The starting design was a 117-residue nanobody modelled against a DUF1795 domain-containing protein from Flavobacterium, sitting mainly with its CDR3 and adjoining framework on the target's strands and loops. All structures and binding effects described here were calculated, and none was measured. Numbering runs sequentially along each chain rather than by an antibody scheme.

Target: MKKLLKQKMLLFVSFIFFTTAVFAQEDDAVEEEMTQVAIDMKFNKSLYPMNEGNMYYSDTPKAVIMAMEVPQKYSEMKAELDSESQPEDLKNTKKGEFEEAGTKVIYFTGIMTDDTGKEIFMEILVKKATEDTCIMITSMYELSAKEKFSKEARKAILSAKIVQ

Starting design: QVQLVESGGGLVQAGDSLRLSCAASGRTEKVRKMGWFRQAPGKERERVASIILSRGITDYADSVKGRFTISRDNAKRTLYLQMNTLKPEDTAVYYCAAWKSPIDIYWGQGTQVTVSS

Predicted structure:
């Protein structure tokens, strides 16, 4: 029980702190679990010339959008988000919940800095997938390219479905 | 900063083998994933193979599975791609990539592989 609860919190916290101090270790384990299930989602894929599984990305401008199924109930993820303190490396964080077309979505956004010092806007969106799982979408892009990429995560989460 | 330099490309005949190398230098301590991509003329760059460095987990594009093998020599900071049973459709510029995070991706300059029939 205690280890399982810590692992669930580490998965969600890892993803929020995706580029933080423990990224390499936690992301390796989380990435492998997340890429085992195909997720169909709608967004402008032409903005992201490169693709690996559920991850789509651009090098110039830097951008990524990716999807995963996480082994947590929506209510558990919302409770964790509501109790979460802001990561030290993120600025201008916002969090909450919205509902659109009958679908509830948890959001978390912030500004981080990449390895070269560029400001990156990060957006995490979560919706229920099954009774025990969620779909989580992460979008990250150069803040200066906001007009090009800012609409894609919302399109993706609202359309996302696990492929059977 | 991470610098990646590919080598081992060339002109070969269908059925031949080639081994590509990617030498990594600079600040490589937090690289968690490396991979090979390729780009044929007029096409988008596509993934060929990847390896998660901490666990050695590999993944391959369907078009190369069973023919290509990705591996790494940690001591030499070198990534390899063994390409067996090459086909004309494998003709492309091959790029090495290294990830420190989903947004922090480093690319090499590429090496040309040309497979004639």
């Amino acid at each position: 029980m205690k280890k399982l609860l810590k692992q669930k919190m580490l998965l969600f916290v890892s993803f929020i702190f995706f580029t933080t101090a423990v990224f390499a270790q936690e992301d390796d384990a989380v990435e492998e679990e997340m890429t085992q299930v195909a997720i169909d989602m709608k967004f402008n894929k032409s903005l992201y010339p490169m693709n690996e599984g559920n991850m789509y990305y651009s090098d110039t401008p830097k951008a990524v959008i990716m999807a995963m199924e996480v082994p947590q109930k929506y209510s558990e993820m919302k409770a964790e988000l509501d109790s979460e303190s802001q990561p030290e490396d993120l600025k201008n964080t916002k969090k909450g919940e919205f509902e659109e077309a009958g679908t509830k979505v948890i959001y978390f956004t912030g500004i981080m800095t990449d390895d070269t010092g560029k400001e990156i806007f990060m957006e995490i969106l979560v919706k229920k997938a099954t009774e025990d799982t969620c779909i989580m979408i992460t979008s990250m892009y150069e803040l200066s390219a906001k007009e090009k990429f800012s609409k894609e995560a919302r399109k993706a989460i609202l359309s996302a479905k696990i492929v059977q | 900063q991470v610098q990646l330099v590919e080598s081992g490309g060339g002109l070969v005949q269908a059925g031949d083998s080639l081994r590509l190398s990617c030498a990594a230098s600079g600040r490589t301590e937090k690289v968690r994933k490396m991979g090979w991509f390729r780009q044929a003329p007029g096409k988008e760059r596509e993934r060929v193979a990847s390896i998660i460095l901490s666990r050695g987990i590999t993944d391959y594009a369907d078009s190369v599975k069973g023919r290509f093998t990705i591996s790494r020599d940690n001591a030499k900071r070198t990534l390899y791609l063994q390409m067996n049973t090459l086909k004309p459709e494998d003709t492309a510029v091959y790029y090495c990539a290294a990830w420190k995070s989903p947004i922090d991706i480093y690319w090499g300059q590429g090496t040309q592989v040309t497979v004639s029939s």

In CDR3, P102 and I103 lay against a hydrophobic patch that included target V64, M66, I120 and M140. Beside them, D104 paired with target K62, while K100 and Y106 engaged target D115. Binder F37, W99 and I105 gathered around target Y57. In CDR1, R32 and K33 formed salt bridges with target E31 and E52, respectively. Each round mutated the best design so far, termed the parent.

Round 1 introduced I52F, I57R, S101L and P102A, and the predicted hold on the target was looser than the parent's. In CDR2, F52 and R57 reached target E32, while L101 in CDR3 settled against target T19 to A21. However, the smaller A102 no longer touched target F18 or F23, and binder D104 lost its contacts with target D114 and D115. Gains at the edge apparently did not offset losses at the centre.

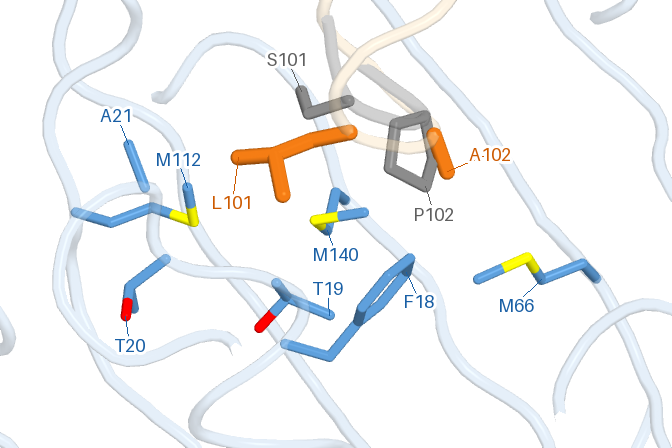
P102A and S101L near target F18, T19, T20, A21 and M66, with old side chains gray, new ones orange and target residues blue. Here and below, any dashes link polar atoms that lie close in one sampled model; the text follows the consensus of the predictions, so the two can differ.

The form carrying R32Y, R55K, I57T and I103V, in round 2, was predicted to grip far less tightly. It could not be placed reliably, so its contacts were unknown. Tyrosine removed the charge that had paired with target E31, and valine shortened a side chain lodged against target I120 and M140; either could have contributed.

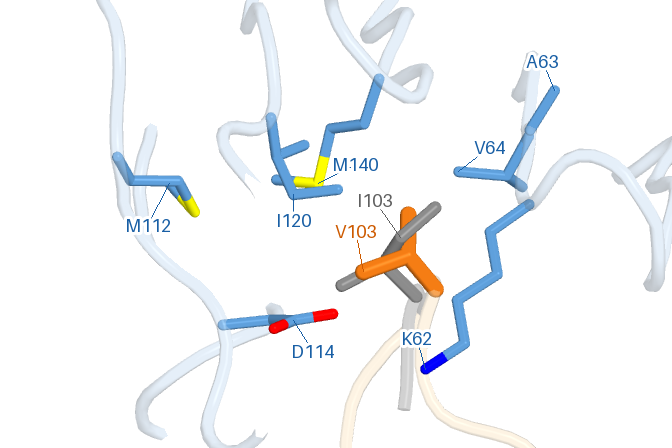
I103V among target K62, A63, V64, I120 and M140.

In round 3, predicted affinity for the S54N/D104N variant fell sharply, and no dependable pose emerged. In the parent, S54 had hydrogen-bonded to target D28. Asparagine at 104 should ease repulsion from target D114, but it cannot form the salt bridge with target K62, which may have mattered more.

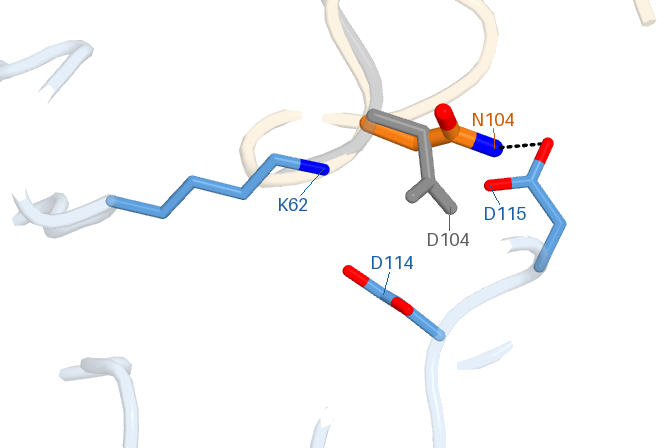
D104N beside target K62, D114 and D115.

With I52L, S54R, S101I and Y106W in place, the round 4 binder was computed to underperform the parent. L52 reached target E31, R54 bonded to the backbone of target Q25, and I101 rested on target T19 to A21. W106, lacking the tyrosine hydroxyl, touched target D115 without hydrogen-bonding to it, and binder I103 lost its backbone bond to target K62. Added bulk again coincided with a loosened CDR3.

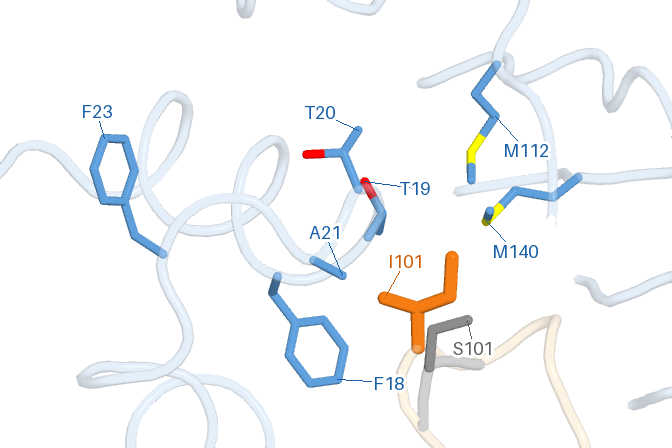
S101I near target T19, T20 and A21.

Round 5 combined K33Y with K100V, and the modelled hold was looser than the parent's. The pose shifted. Y33 lay against target F18 and hydrogen-bonded to target E52 in place of the former salt bridge, while V100 gave up the salt bridge to target D115. Removing both positive charges may have been costly against these acidic partners.

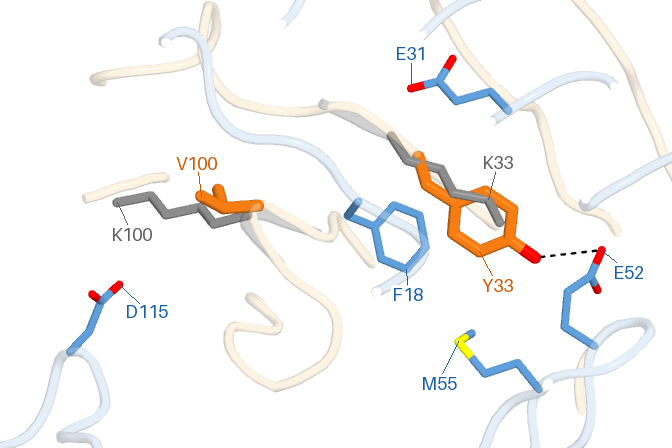
K33Y and K100V with target F18, E52 and D115.

The R32Q/K100V form, in round 6, was predicted to grip more tightly and became the parent. The pose shifted here too: Q32 left target E31 and F23 for target F17, on which binder K33 and P102 now also rested. V100 only grazed target D115. Because K100V was shared with round 5, the contrast suggested that glutamine at 32 with lysine at 33 suited the target better than arginine with tyrosine. Packing around the aromatic ring may have outweighed the lost salt bridges.

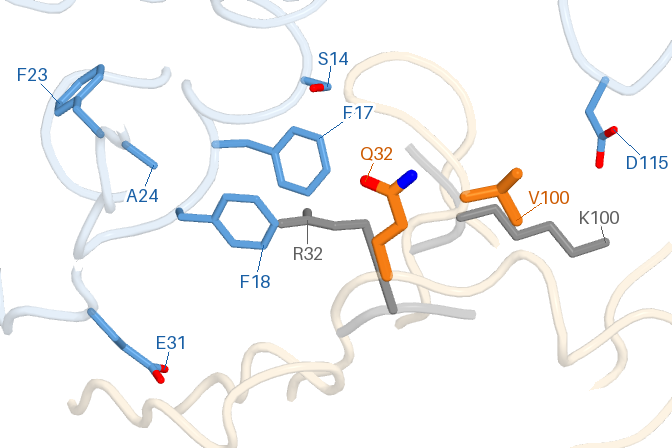
R32Q and K100V with target F17, F23, E31 and D115.

Predicted affinity dropped steeply for the Q32I/S101V variant in round 7, and its placement was uncertain. Q32 had lain against target F17, which S101 had just brushed. Both replacements branch close to the backbone and may have fitted poorly there, despite being more hydrophobic.

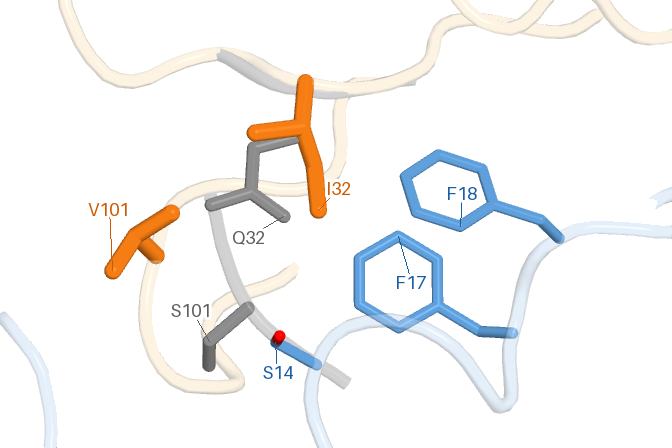
Q32I and S101V, laid onto the parent's pose, near target S14, F17 and F18.

With R55H, I57L, I103V and Y106F, the round 8 binder appeared in the model to fall short of the parent. H55 lost the salt bridge that R55 had made with target E31 in the shifted pose, and L57 moved from target T20 to A21. V103 retained target M140 but lost K62, A63, V64 and I120. F106, having no hydroxyl, could not hydrogen-bond to target D115. Seemingly conservative mutations had thus thinned the interface in several places.

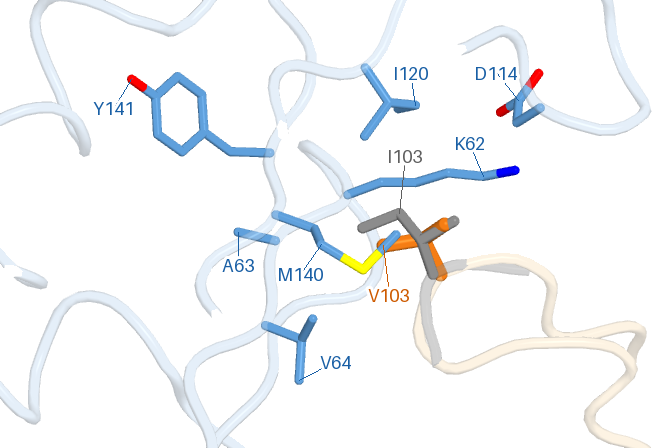
I103V with target K62, A63, V64, I120 and M140.

Round 9 paired V100E with I103V, and the computed hold was far looser than the parent's. No convincing pose was found. Glutamate would bring a negative charge near target D115, and valine would be expected to fill less of the hydrophobic patch, but the two effects could not be separated.

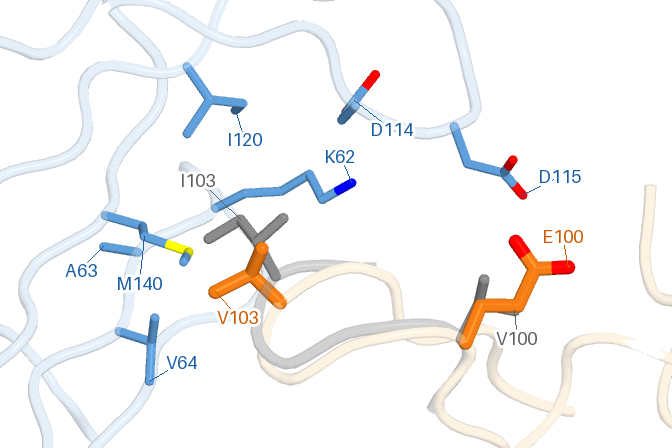
I103V and V100E, laid onto the parent's pose, near target K62, D115, I120 and M140.

The form bearing I52T, V100A, I103A and Y106N, in round 10, was predicted to grip much less tightly and had no well-defined position. Every side chain became smaller. This presumably reduced the packing of binder 52 on target F18, of 103 on the hydrophobic patch and of 106 on target D115.

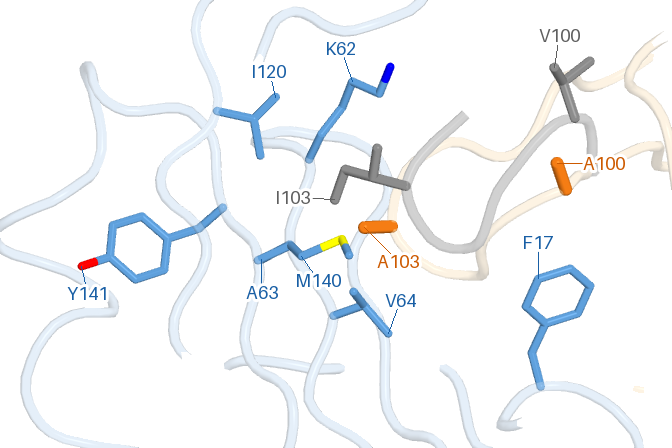
I103A and V100A, laid onto the parent's pose, with target F17, V64, I120 and M140.

In round 11, predicted affinity for the R55L/W99F variant went down markedly. L55 lost the salt bridge to target E31 and only skimmed target T20 and V22, while binder D104 came close to the like-charged target D115. F99 still touched target F17 and Y57, as tryptophan had, though with a smaller ring. These contacts only partly explained the size of the drop.

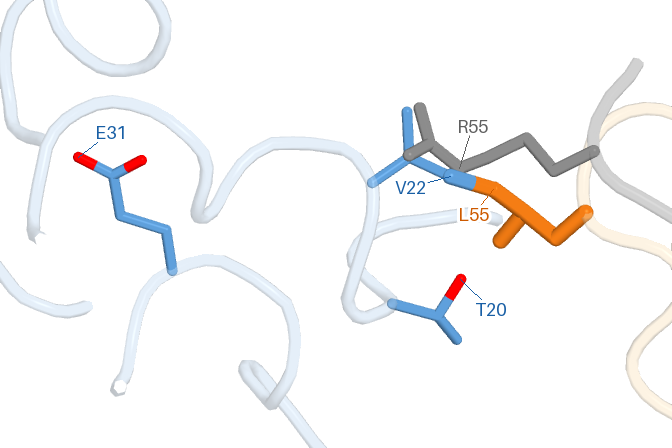
R55L with target T20, V22 and E31.

With D59W and D104E in place, the round 12 binder was computed to trail the parent by a wide margin. W59 removed a negative charge near target E52 but found no stable partner. The longer E104 lost both the salt bridge to target K62 and the bond to the backbone of target D115. Binder I103 also lost its backbone bond, and W99 left target Y57; new salt bridges from binder K30 and R47 did not compensate. Together with round 3, this suggested that position 104 needed both the charge and the short reach of aspartate.

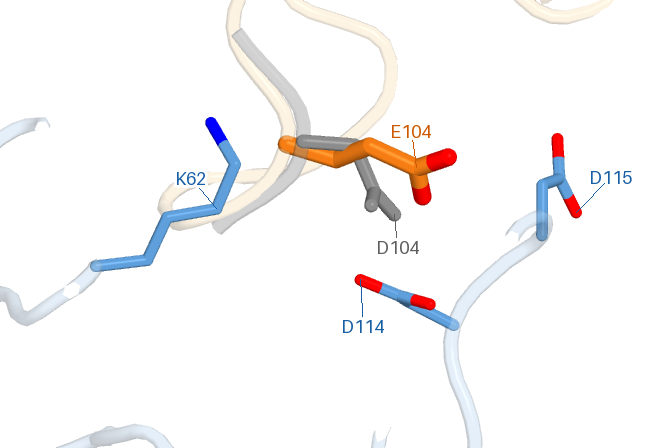
D104E beside target K62, D114 and D115.

Round 13 introduced D59E, P102I, I103T and Y106I, and the predicted hold was much looser than the parent's. The model could not settle on a pose. Plausibly, replacing proline relaxed the CDR3 turn against target F17 and M66, threonine put a hydroxyl on a hydrophobic surface, and isoleucine removed the hydrogen bond to target D115.

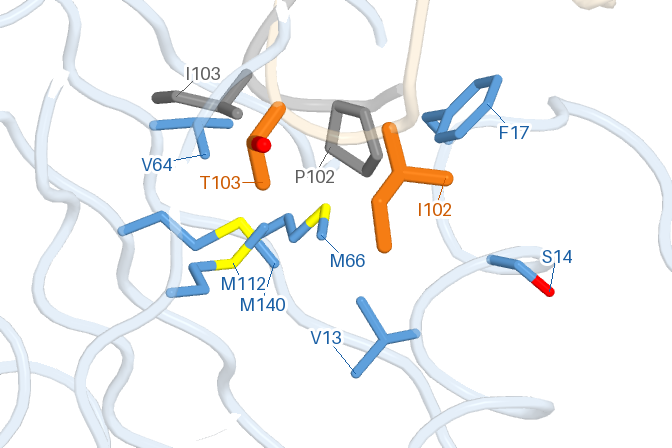
P102I and I103T, laid onto the parent's pose, near target F17, V64, M66 and M140.

The K30R/V31I/S50I/I52V form, in round 14, was predicted to grip more tightly and became the parent. In CDR1, R30 formed a salt bridge with target D115, where K30 had made no lasting contact; position 31 remained off the interface. In CDR2, I50 exchanged a hydrogen bond to target E52 for packing against it, and V52 stayed on target F18. Binder R47 gained a bond to the backbone of target N51, and P102 reached target M140, although I103 left target V64. The new charge pair was a plausible contributor, but no mutation was tested alone.

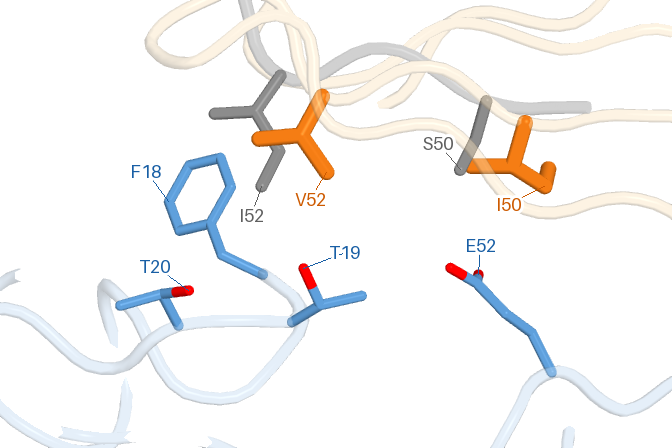
I52V and S50I with target F18, T19, T20 and E52.

Predicted affinity for the I103P/I105W variant fell greatly in round 15, and no reliable pose was obtained. Proline lacks an amide hydrogen and restricts the backbone, so it may have disrupted the bond from position 103 to target K62. Tryptophan may have been too large for the place I105 occupied against target Y57.

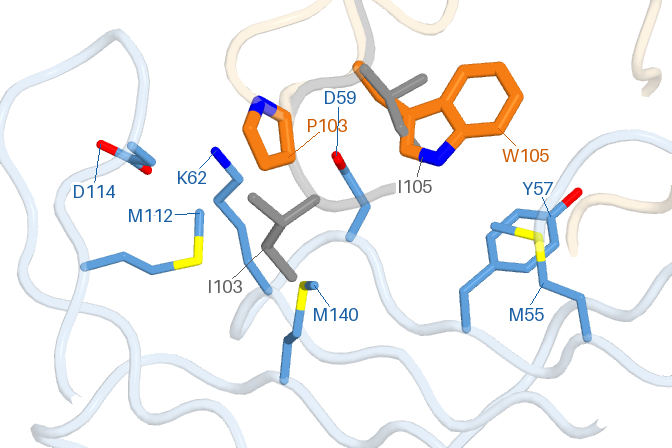
I103P and I105W, laid onto the parent's pose, near target Y57, K62 and M140.

With Q32K, P102L, I103R and I105L, the round 16 binder was predicted to perform far below the parent, and its placement was again doubtful. All of these positions had rested on hydrophobic or aromatic target residues. Arginine at 103 would put a charge against target I120 and M140, while the mutations at 32 and 102 would alter the packing around target F17.

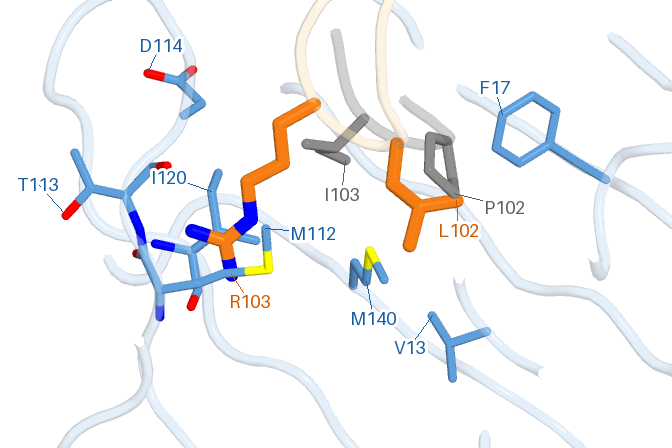
P102L and I103R, laid onto the parent's pose, near target F17, I120 and M140.

Round 17 introduced R30F, R55K, I57N and S101A, and the modelled hold was far looser than the parent's, with no trustworthy pose. Phenylalanine could not maintain the salt bridge to target D115. The other positions had touched the target only lightly in this parent, so their contacts offered little explanation.

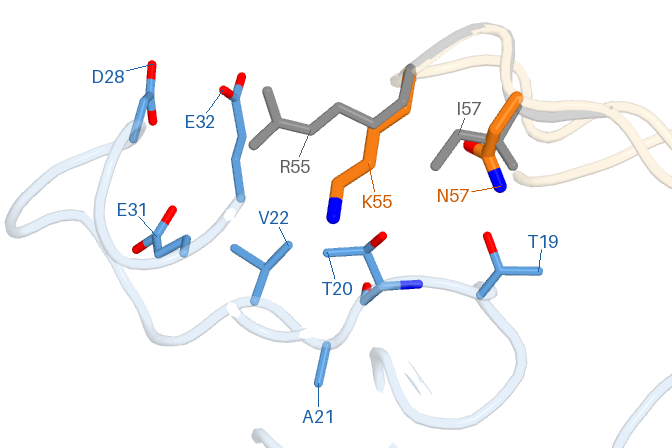
R55K and I57N, laid onto the parent's pose, near target T20, D28 and E31.

The best design overall was that of round 14, which carried K30R, V31I, R32Q, S50I, I52V and K100V. Its interface was modelled with confidence, and it was predicted to bind far better than the starting design.

Final design: QVQLVESGGGLVQAGDSLRLSCAASGRTERIQKMGWFRQAPGKERERVAIIVLSRGITDYADSVKGRFTISRDNAKRTLYLQMNTLKPEDTAVYYCAAWVSPIDIYWGQGTQVTVSS

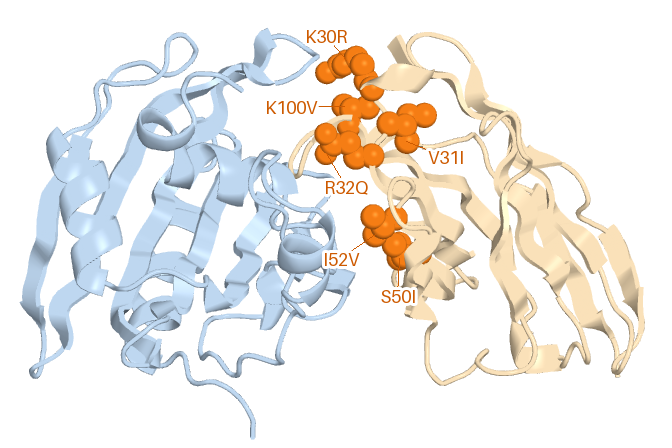
The whole final complex, with the target pale blue, the binder pale orange and side chains that differ from the start as orange spheres.

The predictions favored keeping the CDR3 core intact: proline at 102 against target F17, M66 and M140; isoleucine at 103 against target I120 and M140, with its backbone bonded to target K62; aspartate at 104 paired with that lysine; and tyrosine at 106 hydrogen-bonded to target D115. Binder F37, W99 and I105 supplied hydrophobic cover for target Y57, and W107 for target M50. Around this core, the favored arrangement had glutamine at 32 and valine at 52 against the target's F17/F18 loop, lysine at 33 and isoleucine at 50 against target E52, and arginine at 30 paired with target D115.

The predictions disfavored variants that shortened, charged or made polar position 103, changed the length or charge of D104, replaced P102, or removed the hydroxyl of Y106. Extra hydrophobic bulk at 101 and replacement of R55 also appeared only in poorer variants. Because mutations always came in groups, these preferences were inferences, best supported at position 103, where every replacement accompanied weaker predicted binding.